# Fitting a minibinder to a GFA family protein

How do you cover a surface where greasy side chains sit right beside charged ones? Burying nonpolar groups generally pays, while taking water away from a charge without offering it a partner generally costs. That was the problem posed by this site, a mix of strands, loops and helices on a GFA family protein from a Gammaproteobacteria bacterium.

Target sequence: MIKHQGGCHCGRIRFEVLAPEVITVSQCNCSICSKSGYLGLIVPRDRFTLTSGEECLGEYTFNTGIAKHLFCTTCGIKSFYIPRSHPDGVSINARCLDRGTVKEMTIKQFDGQNWERYYLEGRAEEYPGKSRNAWQGPAADTEQA

Starting 90-residue minibinder: VKEELIRLARDITDPAELKRRLLDRLDAVPDDADLRDAIVALFTHIFRAGRRNPARARDFLRVMAAIYLRYLDRFQQDDVFFGFGFYLFQ

This is the structural model for those sequences.
């Protein structure tokens, strides 16, 4: 368990999160997750601290309104959210973690449209989820460009 | 253990009491494989029950989330357990 830091692109939103050096994250093929590149890391709320930028958080909802997405109103980056219905946990976009603290990342891929059917039908053990190990080494010049 | 957890979820309407009773019972399960199977069975039951009774769905989500977060460090590599986390926190 170590302290990771992260935030949005413009730096107005910053946070700290306690998590292992080896993390497991979700990648959903739904349109909003695909378009935003969201890699979900779930932690208990008491392991997360928003250190600045609460006033810069915007909210986006669509379709049913069940999924609520937070973003930086200045740069548009979705770096984390806390579900209002169960605020004991937080979802963190692992792409928004600062480099240097994540040693290894396993990405579990989900079909966001078909996952629910397997679980509602009591067939979760049959769900053909995919896992891959991923290490996000230094991006040579993406953060500086 | 599975049948006992399911009876608790059926019989207890107050979500704070349900959460406490389920966590107390789950914390008493000594074998990790049995604990994992009990959690998955409980989550499957609650997930389906919430779909049939929307009035209880929010309370069930809160209880599921609390249980998920309690055991996250043990079972997040388990694909079925992790899939409930994906649902709860998407």
């Amino acid at each position: 368990m170590i302290k990771h830091q992260g935030g949005c692109h413009c730096g107005r939103i910053r946070f700290e999160v306690l998590a292992p050096e080896v993390i497991t994250v979700s990648q959903c093929n739904c349109s909003i997750c695909s378009k935003s590149g969201y890699l979900g890391l779930i932690v208990p709320r008491d392991r997360f601290t928003l250190t600045s930028g609460e006033e810069c958080l915007g909210e986006y909802t669509f379709n049913t309104g069940i999924a609520k997405h937070l973003f930086c109103t200045t740069c548009g980056i979705k770096s984390f959210y806390i579900p209002r219905s169960h605020p004991d946990g937080v979802s963190i976009n692992a792409r928004c973690l600062d480099r240097g603290t994540v040693k290894e990342m396993t990405i579990k891929q989900f079909d966001g449209q078909n996952w629910e059917r397997y679980y509602l039908e009591g067939r979760a053990e049959e769900y053909p989820g995919k896992s891959r190990n991923a290490w996000q080494g230094p991006a040579a010049d993406t953060e500086q460009a | 253990v599975k049948e006992e957890l399911i009876r608790l979820a059926r019989d207890i309407t107050d979500p704070a009491e349900l959460k406490r009773r389920l966590l107390d019972r789950l914390d008493a399960v000594p074998d990790d494989a049995d604990l994992r199977d009990a959690i998955v069975a409980l989550f499957t039951h609650i997930f389906r029950a919430g779909r049939r009774n929307p009035a209880r769905a929010r309370d069930f989500l809160r209880v599921m989330a609390a249980i998920y977060l309690r055991y996250l460090d043990r079972f997040q590599q388990d694909d079925v357990f992790f899939g409930f986390g994906f649902y709860l926190f998407q």

Nothing was measured at the bench, so every structure and outcome here was a computed prediction. All edits were made to the binder, and each trial was built on and compared with the best design so far, called the parent.

## Trial 1: Leu69 and Tyr87

Introducing leucine 69 to valine and tyrosine 87 to tryptophan was predicted to raise binding. In helix 4, the shorter Val69 stayed against target Pro44 and Asp88 but let go of Gly89. In helix 5, Trp87 kept the tyrosine's contact with target Trp115 and also packed against and hydrogen-bonded to Glu116. An indole can suit such a mixed surface, offering both a flat face and an NH donor. Neither edit could be credited alone, and both were carried forward.

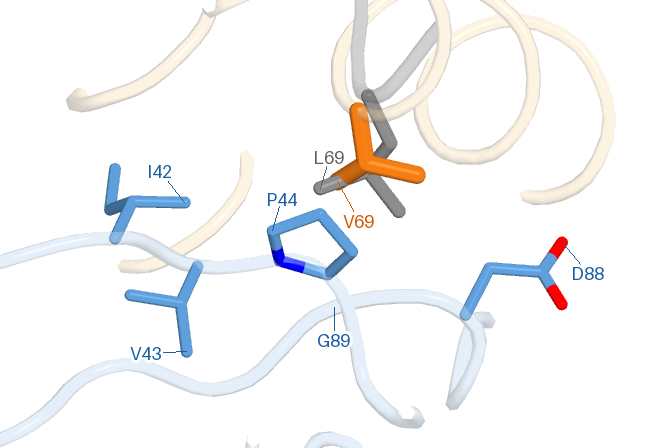
Leucine 69 to valine near target Pro44, Asp88 and Gly89, with the old side chain gray, the new one orange and target residues blue. Dashes in these pictures mark polar contacts in a single prediction; some don't hold up in repeat predictions, and the text doesn't count them.

## Trial 2: Gln77

Glutamine 77 to arginine was evaluated next, and this binder was predicted to bind about as strongly as the parent. Both side chains at this loop position only grazed target Lys108, which probably explained why the added positive charge mattered little. Gln77 stayed.

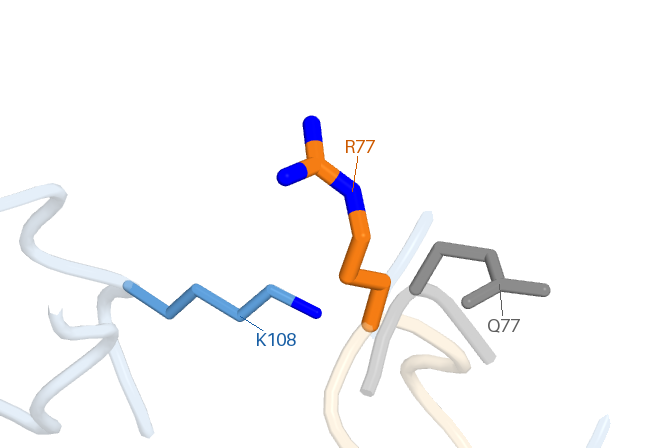
Glutamine 77 to arginine beside target Lys108.

## Trial 3: Arg51, Phe86 and Phe89

Relative to the parent, arginine 51 to leucine, phenylalanine 86 to tyrosine and phenylalanine 89 to valine made a much poorer predicted binder. Leu51, in helix 3, touched target Leu120 but could not replace the salt bridge to Glu116. In helix 5, Tyr86 kept target Phe110 while trading Val25, Ser26, Gly40 and Ile42 for Cys28 and Gly112. Phe89 had nestled among target Ile42, Pro83, His86 and Gly89, whereas valine reached only Ile42. Any of these changes could have contributed, and none was kept.

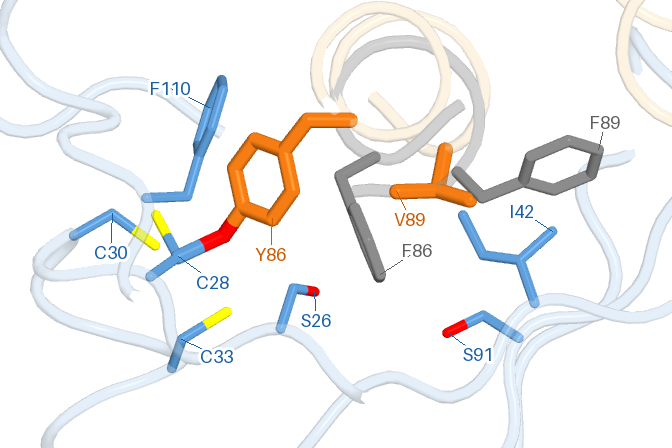
Phenylalanine 86 to tyrosine and phenylalanine 89 to valine, with target Ser26, Cys28, Ile42 and Phe110.

## Trial 4: Leu72, Asp73 and Val80

As a result of leucine 72 to tyrosine, aspartate 73 to glutamine and valine 80 to alanine, predicted affinity fell sharply. The variant could not be placed reliably, so only the old contacts offered clues. In helix 4, Leu72 had rested on target Val43 and Pro44, and Asp73 had paired with target Arg47. Val80, in helix 5, had lain against target Tyr119, Ala124 and Glu125. Crowding, a lost charge and reduced packing were all plausible causes. The parent stood.

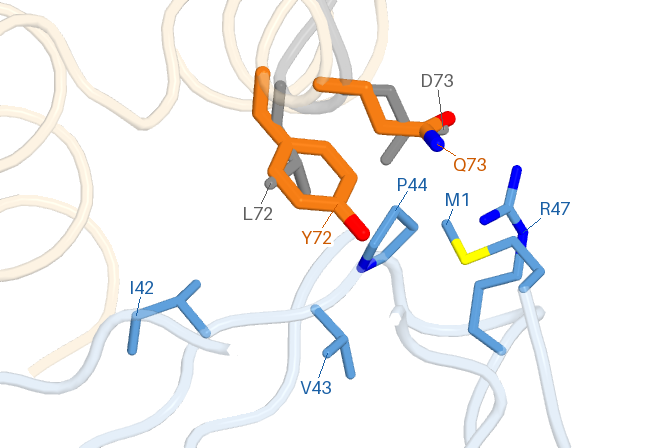
Leucine 72 to tyrosine and aspartate 73 to glutamine near target Val43, Pro44 and Arg47.

## Trial 5: Asp73

Introducing aspartate 73 to tryptophan was predicted to lower binding. The indole spread across target Met1, Ala19, Pro20, Leu41, Val43 and Pro44, but the salt bridge to target Arg47 was gone. Broad nonpolar contact apparently did not repay the loss of that charge pair, so Asp73 stayed.

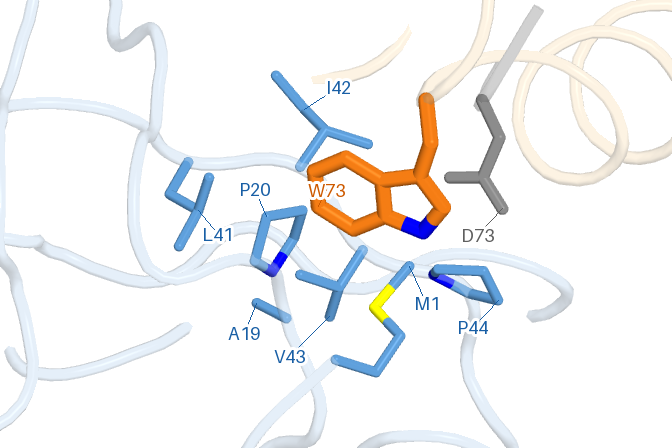
Aspartate 73 to tryptophan among target Met1, Pro20, Leu41, Val43 and Pro44.

## Trial 6: Leu72, Asp79 and Gly85

Leucine 72 to alanine, aspartate 79 to glycine and glycine 85 to alanine were evaluated together. This binder was predicted to bind far more weakly than the parent, and its position on the target was uncertain. The edits shortened the side chain that had covered target Val43 and Pro44, removed the carboxylate paired with target Lys108, and added a methyl close to target Ile42. Glycine at 79 might also have loosened helix 5. The effects could not be separated, and all were discarded.

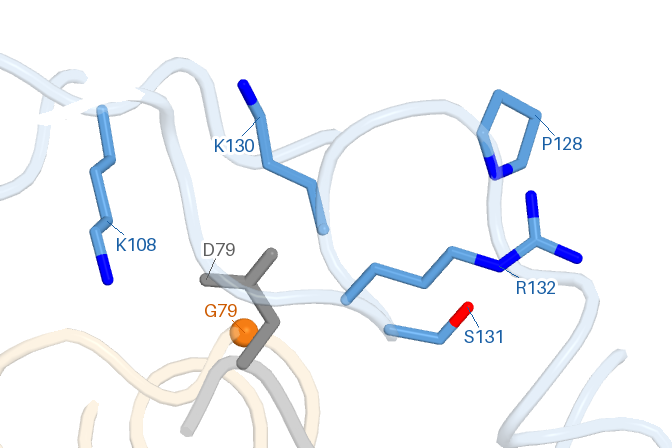
Aspartate 79 to glycine near target Lys108, Pro128 and Lys130.

## Trial 7: Arg58

Relative to the parent, arginine 58 to aspartate made a better predicted binder. This helix 4 arginine had leaned on target Ser85, which the aspartate hardly reached, so direct contacts did not explain the gain. With target Arg84 nearby, reversing the charge may have eased repulsion, although no new salt bridge appeared. Asp58 joined the parent.

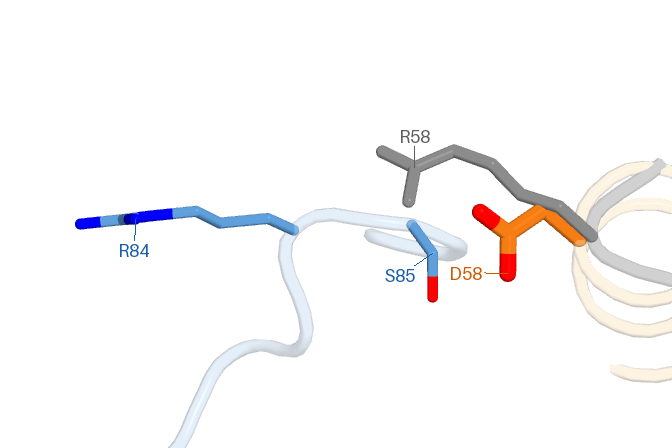
Arginine 58 to aspartate beside target Arg84 and Ser85.

## Trial 8: Phe89

As a result of phenylalanine 89 to threonine, predicted affinity dropped steeply, and no dependable bound arrangement emerged. A small, polar side chain presumably could not fill the space the ring had occupied among target Ile42, Pro83, His86 and Gly89. This lone edit suggested that valine here could also have hurt in trial 3. Phe89 was retained.

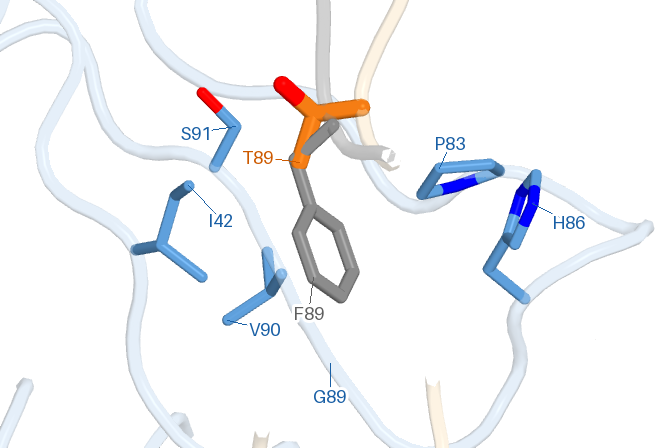
Phenylalanine 89 to threonine among target Ile42, Pro83, His86 and Gly89.

## Trial 9: Phe47, Arg62 and Phe86

Introducing phenylalanine 47 to leucine, arginine 62 to asparagine and phenylalanine 86 to alanine was predicted to raise binding. Leu47, in helix 3, kept target Glu116 and Leu120 but gave up Trp115 and Tyr119. In helix 4, Asn62 hydrogen-bonded to the backbone of target Ser85, which the arginine had merely brushed. Ala86 still touched target Phe110 but no longer Cys28.

Elsewhere, binder Thr44 gained a hydrogen bond to target Tyr119 and binder Lys19 paired with target Asp88, while binder Arg36 lost its bridge to target Glu125. Smaller side chains may have let the binder settle differently, though no single edit could claim the gain. All three were carried forward.

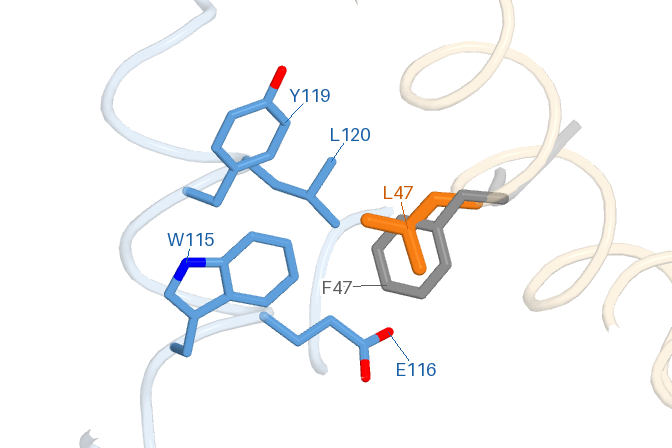
Phenylalanine 47 to leucine against target Trp115, Glu116, Tyr119 and Leu120.

## Trial 10: Arg52

Arginine 52 to glutamine was evaluated, and this binder was predicted to bind about as well as the parent. Neither residue made lasting contact with the target from this spot in helix 3, so the charge seemed dispensable. The parent was unchanged.

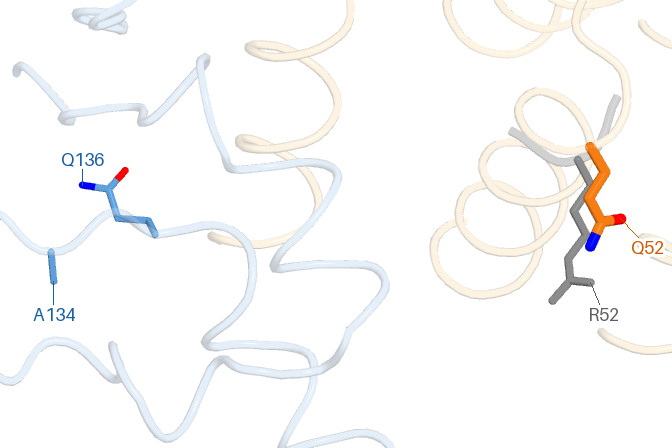
Arginine 52 to glutamine, with target Ala134 and Gln136.

## Trial 11: Trp87

Relative to the parent, tryptophan 87 to asparagine made a roughly equivalent predicted binder. Asn87 still touched target Trp115, and it hydrogen-bonded to Glu116. An amide can donate a hydrogen bond much as an indole can, and a large ring was apparently optional here. With no clear gain, Trp87 stayed.

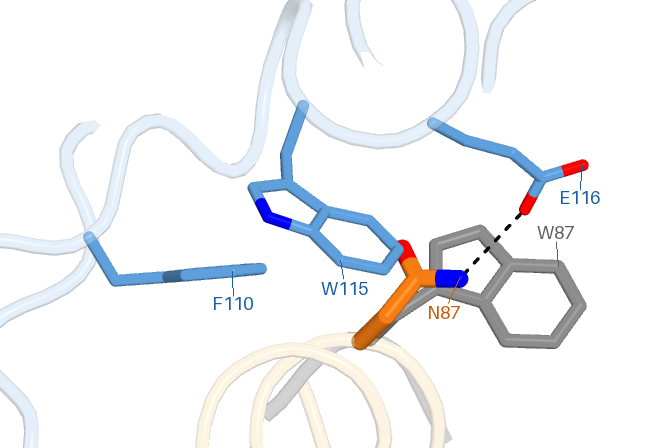
Tryptophan 87 to asparagine near target Phe110, Trp115 and Glu116.

## Trial 12: Ala41 and Arg52

After alanine 41 to valine and arginine 52 to alanine, predicted affinity held about level. Neither helix 3 position engaged the target consistently before or after, which probably left the changes in size and charge little to act on. Neither edit was adopted.

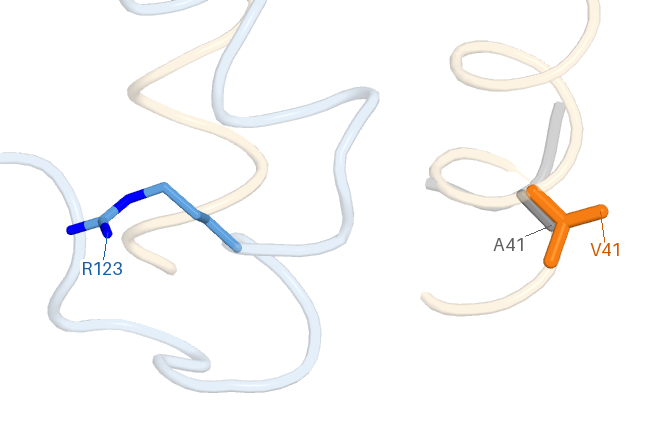
Alanine 41 to valine, with target Arg123.

## Trial 13: Ala86

Introducing alanine 86 to leucine was predicted to lower binding. Leucine kept target Phe110 and added Ser26, so lost contact at this position was not the explanation. Extra bulk may have kept helix 5 from seating comfortably against the target's strands. Ala86 remained.

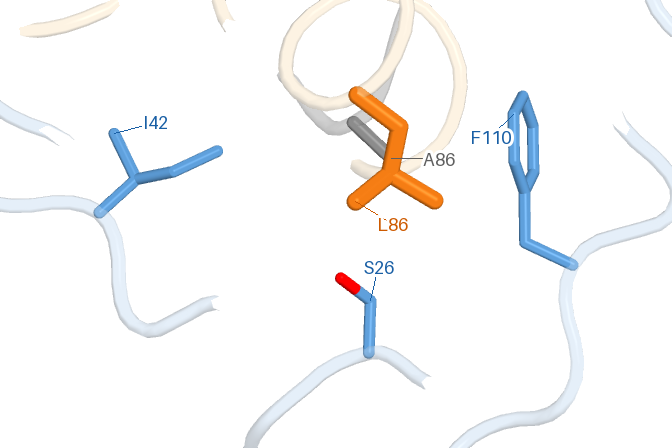
Alanine 86 to leucine near target Ser26, Ile42 and Phe110.

## Trial 14: Thr44, Phe82 and Ala86

Threonine 44 to serine, phenylalanine 82 to methionine and alanine 86 to tyrosine were evaluated together. This binder was predicted to bind more weakly than the parent. Ser44, in helix 3, lost the hydrogen bond and most of the contact with target Tyr119. Met82, in helix 5, found no stable hold where the ring had covered target Thr24, Ser26 and Lys108. Tyr86 reached target Ser26, Ile42 and Lys108 as well as Phe110. The decline fitted the idea that bulk at 86 was unwelcome, but the other losses were equally good suspects. None was kept.

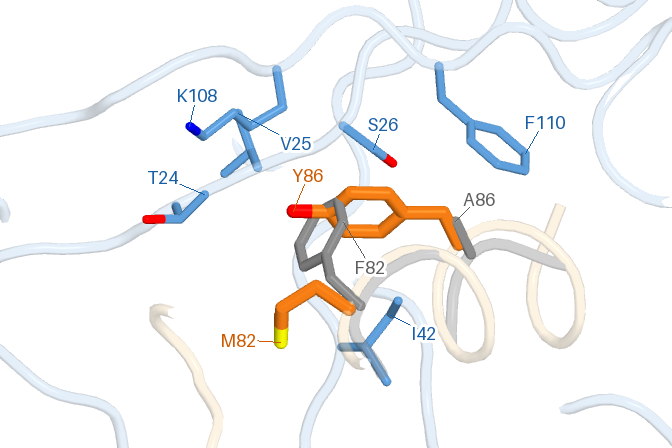
Alanine 86 to tyrosine and phenylalanine 82 to methionine over target Thr24, Ser26, Lys108 and Phe110.

## Trial 15: Asp73

Relative to the parent, aspartate 73 to leucine made a poorer predicted binder. Leu73 touched target Met1 in place of the salt bridge to target Arg47. Since tryptophan had also fallen short here, the missing carboxylate was the likeliest common cause. Asp73 was retained.

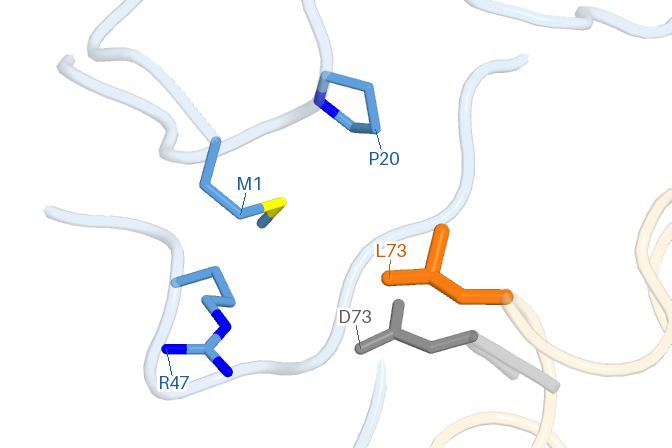
Aspartate 73 to leucine near target Met1, Pro20 and Arg47.

## Trial 16: Asn62

With asparagine 62 to tyrosine, predicted affinity stayed about the same. The hydrogen bond to the backbone of target Ser85 gave way to ring packing on target Pro87. Aromatic rings often sit well on proline, so the exchange may have been an even one. Asn62 stayed.

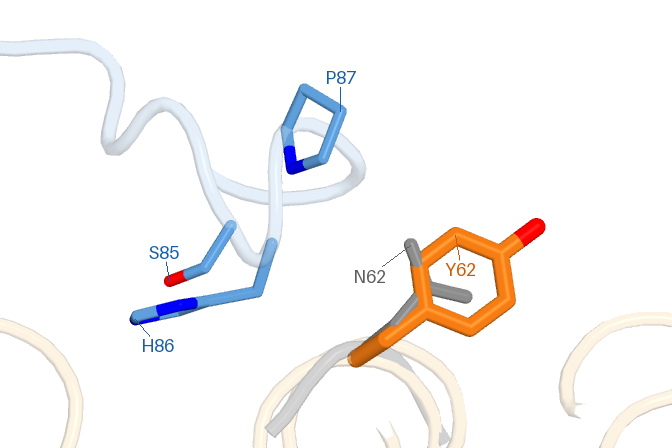
Asparagine 62 to tyrosine beside target Ser85, His86 and Pro87.

## The final design and what the target wanted

The best design came from trial 9 and carried Leu47, Asp58, Asn62, Val69, Ala86 and Trp87. It was predicted to bind far better than the starting design, with a confidently modelled interface.

Final sequence: VKEELIRLARDITDPAELKRRLLDRLDAVPDDADLRDAIVALFTHILRAGRRNPARADDFLNVMAAIYVRYLDRFQQDDVFFGFGAWLFQ

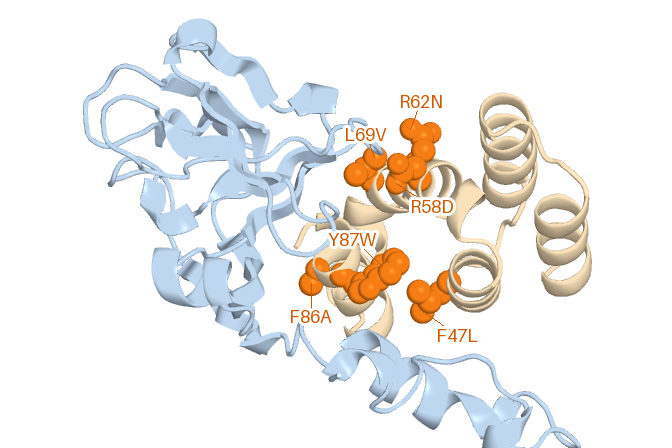
The whole final complex, with the target pale blue, the binder pale orange and side chains that differ from the start as orange spheres.

The predictions favored a large hydrophobic ring at binder position 89, among target Ile42, Pro83 and His86, and a carboxylate at 73 facing target Arg47. They also preferred alanine to leucine at 86, beside target Phe110, and aspartate to arginine at 58, near target Arg84. Binder position 87 accepted either tryptophan or asparagine next to target Glu116, and 62 accepted asparagine or tyrosine. Positions 41, 52 and 77 tolerated the edits tried.

Other preferences rested only on grouped edits. These pointed to keeping binder Arg51 and Asp79 paired with target Glu116 and Lys108, binder Thr44 and Val80 on target Tyr119, and binder Phe82 on the target's strands. They also supported aliphatic side chains at binder positions 47, 69 and 72.

Above all, the predictions argued against shrinking Phe89, trading the charge of Asp73 for nonpolar contact, or adding bulk at 86 simply to touch more of the target.